# Fitting a minibinder to a Drosophila SKP1 protein

The surface covered by this minibinder was a largely helical face of a Drosophila SKP1 component POZ domain-containing protein, with hydrophobic side chains set among polar and charged ones. The 93-residue binder met it with helices 1 and 3.

Target sequence: MSQPSQALQIRTSDGIVFDVCLEVAQQMGLTHSWLQSERGDLKCSDGPDDDANVMPLNRVRSDIFKLVLDWCQAVQTVDTPLEHKEMLQHQRSLFQRILTESNATDSTIFELIIAADYLNIDGLLQAGTQHVADVINGCDSVEAIRERFHIMYEGEIDE

Starting binder: DDDILEILEEAIEQFEGNDKLAEVLRIFVRRFLKKNKDKNEEVVKRIEDILEELEEAKTADEDDNDDSIEGFIVLFAEFLDEFEELVEEEEEQ

Here is the predicted structure of the unmutated complex.
């Protein structure tokens, strides 16, 4: 039926192992480099949890990595060639959809952006940074920004 | 170039109460400066102007006045617009 696609096993910081198909892995600069320089024999990991062939992802938690994979899979579904500017707008819309469907908190959004930078996923990074800018621009005062992102003055104590 | 990054990181320390946000902002700046380093003197100069305005607003408003953060928001939004253009150029290569 479908040919078995090659997959990379990736272990997140909380120990969860994901099977990531090569088409998705190639969108992440970090995993692409891993496959080209650290690649052993993908077939020698047909057993579970072989650390020698599992790419460690020590800086990304599994719930964040799942969102990264959702992004990578959704980006692959572009049916027609888009001009660069239209692609950026599509990516922004995709990012918003992922946040809404996952009910992402600000902390999750920040971690997603940090993960995109670490994994070297430029489209996700661009969409995430635009989202933070939009949130900041939506605040009508500095006090609103501090409350929105829980920024406390030194020595300030909530009672 | 490297001096600009240090100045911006010092300005970003105002968000120290939210470490993840501060890290996100540092990521934005580092990528933006890296892409503009040798290719677009006007963009680098504009970034320098933005950073200088942030530092002046910060030092001028030391009490309860948070105009420095409001100025940072405006300049940061302009900074991200330039970041979008840099991503566009990278994809064309």
């Amino acid at each position: 039926m479908s040919q078995p696609s090659q997959a990379l096993q990736i272990r997140t910081s909380d120990g969860i192992v994901f099977d990531v198909c090569l088409e998705v892995a190639q969108q992440m600069g970090l995993t692409h480099s891993w496959l080209q320089s650290e690649r052993g024999d993908l077939k020698c990991s047909d057993g579970p949890d072989d650390d020698a062939n599992v790419m460690p992802l020590n800086r990304v938690r599994s719930d964040i990595f799942k969102l990264v994979l959702d992004w990578c899979q959704a980006v692959q579904t572009v049916d027609t060639p888009l001009e660069h500017k239209e692609m950026l707008q599509h990516q922004r819309s995709l990012f918003q959809r992922i946040l809404t469907e996952s009910n992402a908190t600000d902390s999750t959004i920040f971690e997603l952006i940090i993960a995109a930078d670490y994994l070297n996923i430029d489209g996700l990074l661009q969409a995430g940074t635009q989202h933070v800018a939009d949130v900041i621009n939506g605040c009508d005062s500095v006090e609103a920004i501090r409350e929105r992102f829980h920024i406390m003055y030194e020595g300030e104590i909530d009672e | 170039d490297d001096d600009i990054l240090e100045i911006l990181e010092e300005a970003i320390e105002q968000f120290e109460g939210n470490d993840k946000l501060a890290e996100v902002l540092r990521i934005f700046v580092r990528r933006f400066l890296k892409k503009n380093k040798d290719k677009n003197e006007e963009v680098v100069k504009r970034i320098e102007d933005i950073l200088e305005e942030l530092e002046e607003a910060k030092t001028a408003d030391e009490d309860d006045n948070d105009d420095s953060i409001e100025g940072f928001i405006v300049l940061f939004a302009e900074f991200l617009d330039e970041f979008e253009e840099l991503v566009e150029e990278e994809e064309e290569q």

All structures and binding effects were computed from modelled interfaces, not measured. Each round altered the template, meaning the best design so far.

## The middle of helix 1 and the end of helix 3

Round 1 changed valine 24 to asparagine and glutamate 84 to serine. Val24 had nestled against target Phe110, Ile113 and Ile114, while Glu84 touched target Leu88 and formed a salt bridge with Arg92. The pair tended to worsen predicted binding and was dropped. No reliable pose emerged. A polar amide probably suited the hydrophobic patch poorly, although removing the salt bridge may also have mattered.

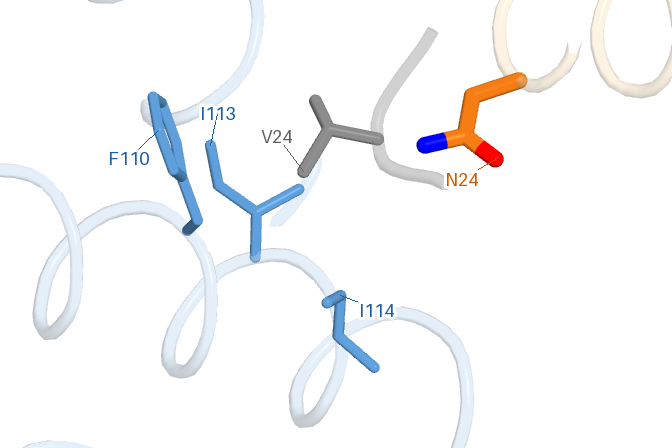
Valine 24 to asparagine, overlaid on the template's pose near target Phe110, Ile113 and Ile114, with the old side chain gray, the new orange and target residues blue. Here and below, any dashes link polar atoms that lie close in one sampled model; some don't hold up in repeat predictions, and the text doesn't count them.

Round 2 changed arginine 31 to leucine. Arg31 had paired with target Asp122 and leaned on Leu125. On this prediction, binding was about the same, and the template stayed. Leucine kept the nonpolar contact, suggesting that the lost salt bridge added little.

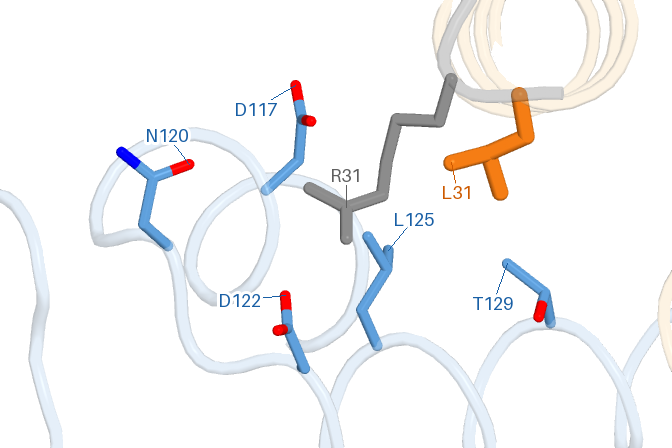
Arginine 31 to leucine, near target Asp122 and Leu125.

Round 3 changed phenylalanine 83, which rested on target Gln126, to serine. If made, this substitution would be expected to leave binding untouched, and it was not adopted. Serine found no lasting contact, so the ring was probably dispensable.

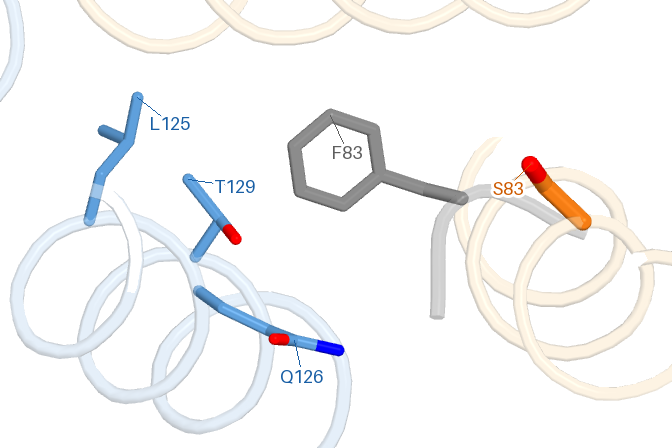
Phenylalanine 83 to serine, near target Leu125, Gln126 and Thr129.

Round 4 changed valine 87, which grazed target His84 and Gln126, to glutamate. Predicted binding afterward was stronger, and Glu87 entered the template. It merely brushed target Gln126, so the contacts did not explain the gain.

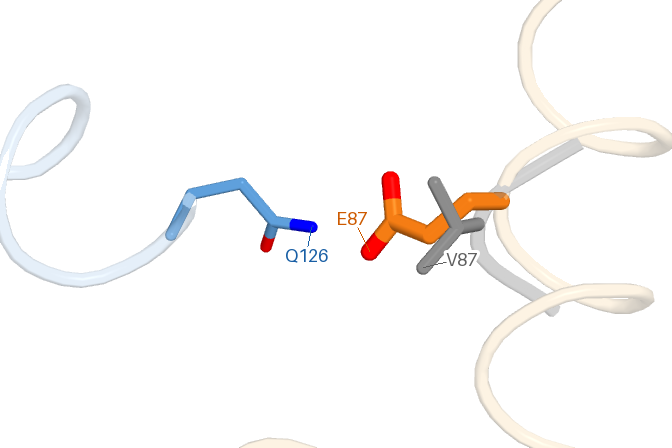
Valine 87 to glutamate, near target Gln126, with the old binder overlaid on the new pose.

## Around the target's loop and central helices

Round 5 changed asparagine 18 to tyrosine and isoleucine 27 to tyrosine. Asn18 had hydrogen-bonded to the backbone of target Phe149, and Ile27 lay against target Ile114, Asp117 and Leu125. Predicted affinity decreased sharply relative to the template, which was retained. The variant could not be placed with confidence. Either bulky ring might have crowded the interface.

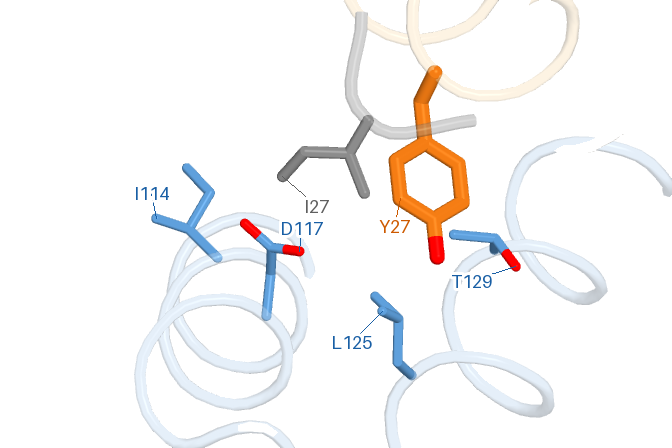
Isoleucine 27 to tyrosine, overlaid on the template's pose near target Ile114, Asp117 and Leu125.

Round 6 changed glutamine 14, in faint contact with target Ile151, to methionine. This tended to weaken modelled binding and was discarded. Methionine held no steady contact, and binder Arg30 lost a salt bridge to target Asp117, so the cost may have been indirect.

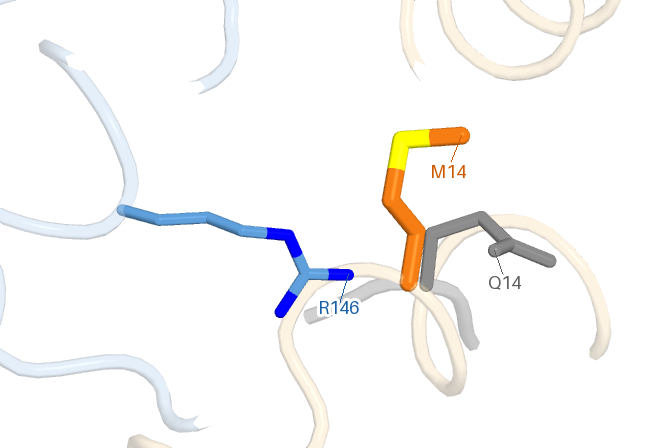
Glutamine 14 to methionine, near target Arg146.

Round 7 changed leucine 80, which sat against target Ala133, to glutamine. On this prediction, binding was little different, and Leu80 stayed. Glutamine touched and hydrogen-bonded to target Gln130, while binder Glu88 gained contact with target His84. These interactions perhaps offset the lost nonpolar packing.

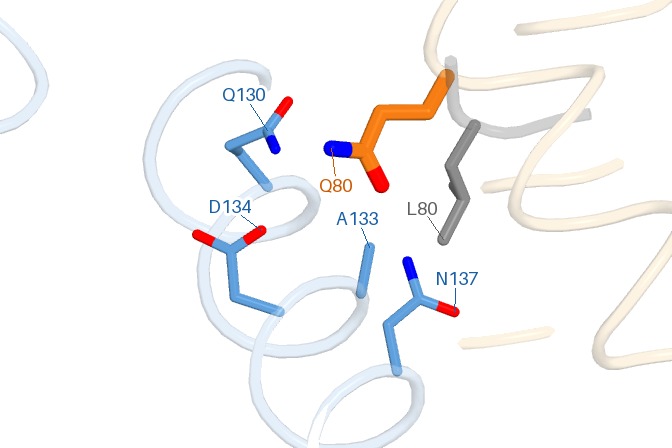
Leucine 80 to glutamine, near target Gln130 and Ala133, with the old binder overlaid on the new pose.

Round 8 changed lysine 20 to asparagine and aspartate 66 to glycine. Lys20 had touched target Phe110, hydrogen-bonded to Ser107 and paired with Glu111, while Asp66 skimmed target Tyr153. Computed binding afterward was stronger, and both substitutions joined the template.

The binder shifted, setting Asn20 against target Phe110 and Ile114, and binder Ile27 against target Thr129. Gly66 had no stable partner, and binder Asn18, Arg30 and Glu70 lost interactions. The new seating may have fitted better overall, but neither substitution could be credited alone.

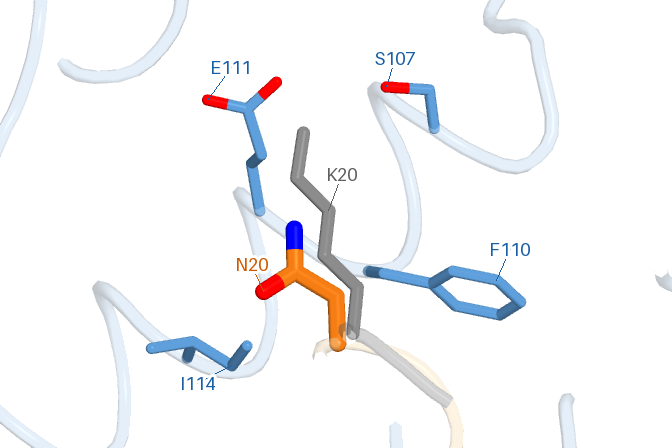
Lysine 20 to asparagine, near target Ser107, Phe110, Glu111 and Ile114.

Round 9 changed phenylalanine 28, which spanned target Thr129, Gln130 and Ala133, to leucine. Predicted affinity fell far below the template's, so Phe28 stayed. Leucine reached only target Thr129, and the binder shifted, gaining contacts along helix 3 but parting its Ile27 from that threonine. The broad ring probably helped seat helix 1 in a way that a smaller hydrophobic group could not.

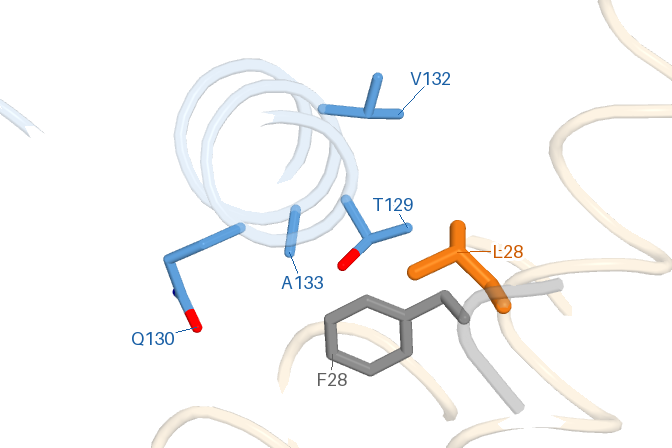
Phenylalanine 28 to leucine, near target Thr129, Gln130 and Ala133.

Round 10 changed glycine 17, which scarcely reached target Phe110, to glutamine. This tended to improve predicted binding and was carried forward. In an adjusted pose, Gln17 lay against target Phe110 and hydrogen-bonded to the backbone of Phe149, while binder Glu70 regained target Val142. The added side chain plausibly filled unused space.

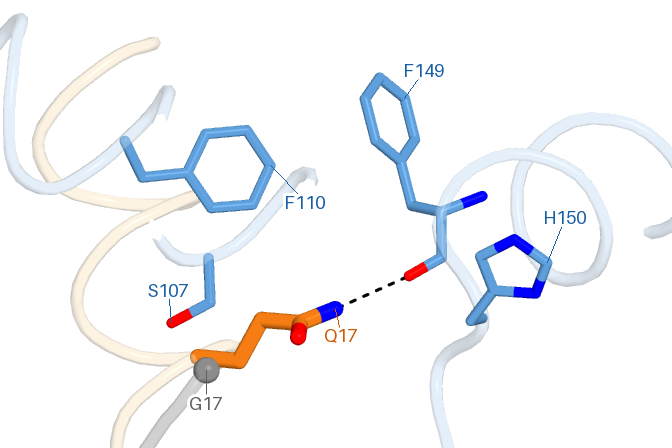
Glycine 17 to glutamine, near target Phe110 and Phe149.

## The patch around target Ile136 and Ile145, and the periphery

Round 11 changed glutamate 70 to leucine. Glu70 had touched target Val142 and formed a salt bridge with Arg146. On this prediction, binding was stronger, and Leu70 entered the template. Leucine contacted target Val142, Ile145, Arg146 and Ile151, and binder Ile73 reached target Ile136. Wider hydrophobic packing apparently outweighed losing both the salt bridge and binder Gln17's hydrogen bond.

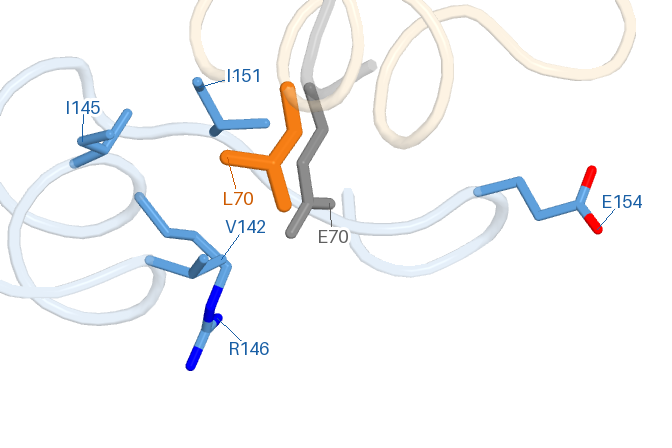
Glutamate 70 to leucine, near target Val142, Ile145, Arg146 and Ile151.

Round 12 changed valine 74 to lysine and glutamate 85 to lysine. Val74 had lightly touched target Val142 and Ile145, whereas Glu85 had no steady target partner. If made, the pair would be expected to compromise binding severely, and it was dropped. Lys74 hydrogen-bonded to the target backbone at Ile136, Asn137 and Cys139, while Lys85 stayed unengaged. The pose moved, and binder Gln17, Leu25 and Ile27 lost contacts, possibly explaining the decline.

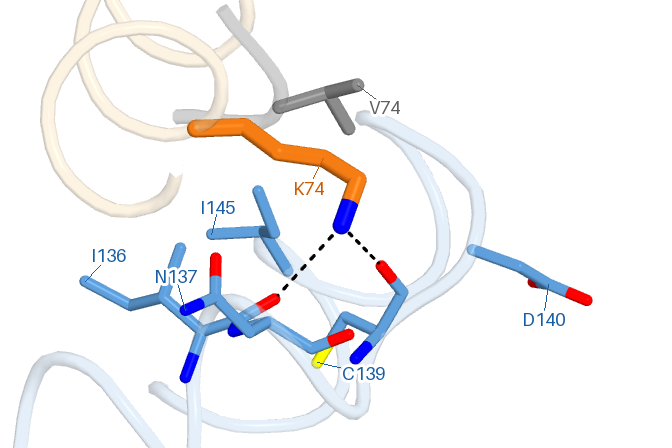
Valine 74 to lysine, near target Ile136, Asn137 and Cys139, with the old binder overlaid on the new pose.

Round 13 changed leucine 25 to phenylalanine and glutamate 92 to asparagine. Leu25 had rested on target Ile136, and Glu92 lacked any persistent target contact. Predicted binding afterward was much weaker, and the template stood. No dependable pose was found. Crowding by the larger ring seemed plausible, but the substitutions were not tested separately.

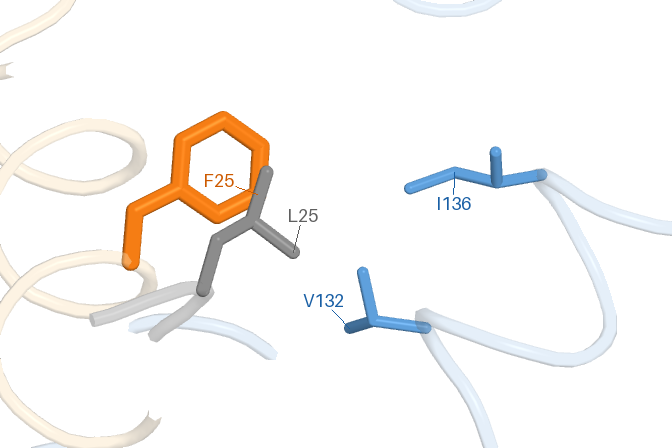
Leucine 25 to phenylalanine, near target Val132 and Ile136.

Round 14 changed phenylalanine 15, by then without steady target contact, to threonine. Predicted affinity was roughly maintained, and the template was unchanged. Threonine was equally unengaged, suggesting that this position contributed little.

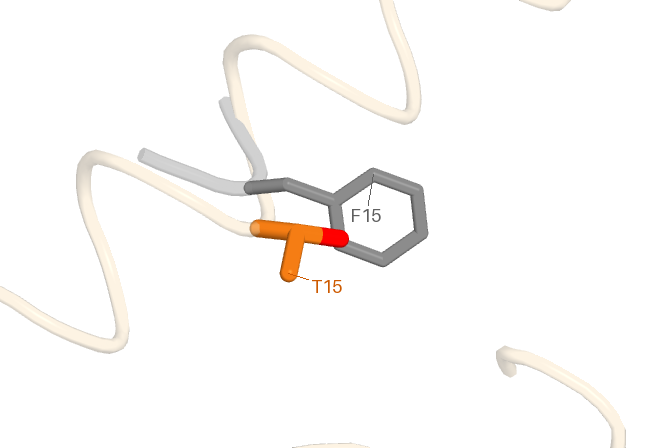
Phenylalanine 15 to threonine, with no target residue close enough to draw.

Round 15 changed valine 74, which grazed target Val142 and Ile145, to lysine on its own. This tended to worsen predicted binding greatly and was rejected. Lysine again hydrogen-bonded to the target backbone, the pose moved, and the same helix 1 contacts disappeared. It was therefore sufficient for a loss like that of round 12, probably because accommodating a long, charged side chain disturbed packing elsewhere.

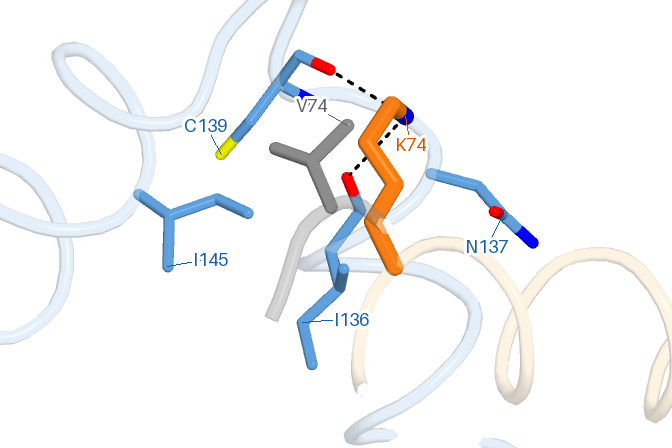
Valine 74 to lysine alone, near target Ile136, Cys139 and Ile145, with the old binder overlaid on the new pose.

## The whole interface

The best design came from round 11 and was predicted to bind far better than the start, with a confidently modelled interface. Its new residues were Gln17, Asn20, Gly66, Leu70 and Glu87.

Final binder: DDDILEILEEAIEQFEQNDNLAEVLRIFVRRFLKKNKDKNEEVVKRIEDILEELEEAKTADEDDNGDSILGFIVLFAEFLDEFEELEEEEEEQ

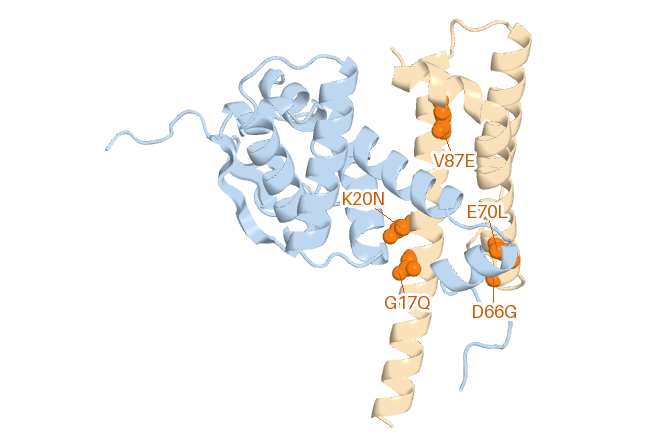
The final complex, with the target pale blue, the binder pale orange and side chains that differ from the start as orange spheres.

The predictions favored a hydrophobic center on the binder: compact Val24 against target Phe110, Ile113 and Ile114; Leu25 against target Ile136; aliphatic Ile27 and aromatic Phe28 around target Thr129; and Leu70 and Ile73 around target Ile145. Toward the edges, they favored glutamine at binder positions 14 and 17, glutamate at 87, and Asn20 together with Gly66. Positions 15, 31, 80 and 83 tolerated the replacements tried.

They argued against lysine at 74, leucine at 28 and methionine at 14. Less certainly, since these came in paired substitutions, they discouraged a polar side chain at 24 and bulky rings at 18, 25 and 27.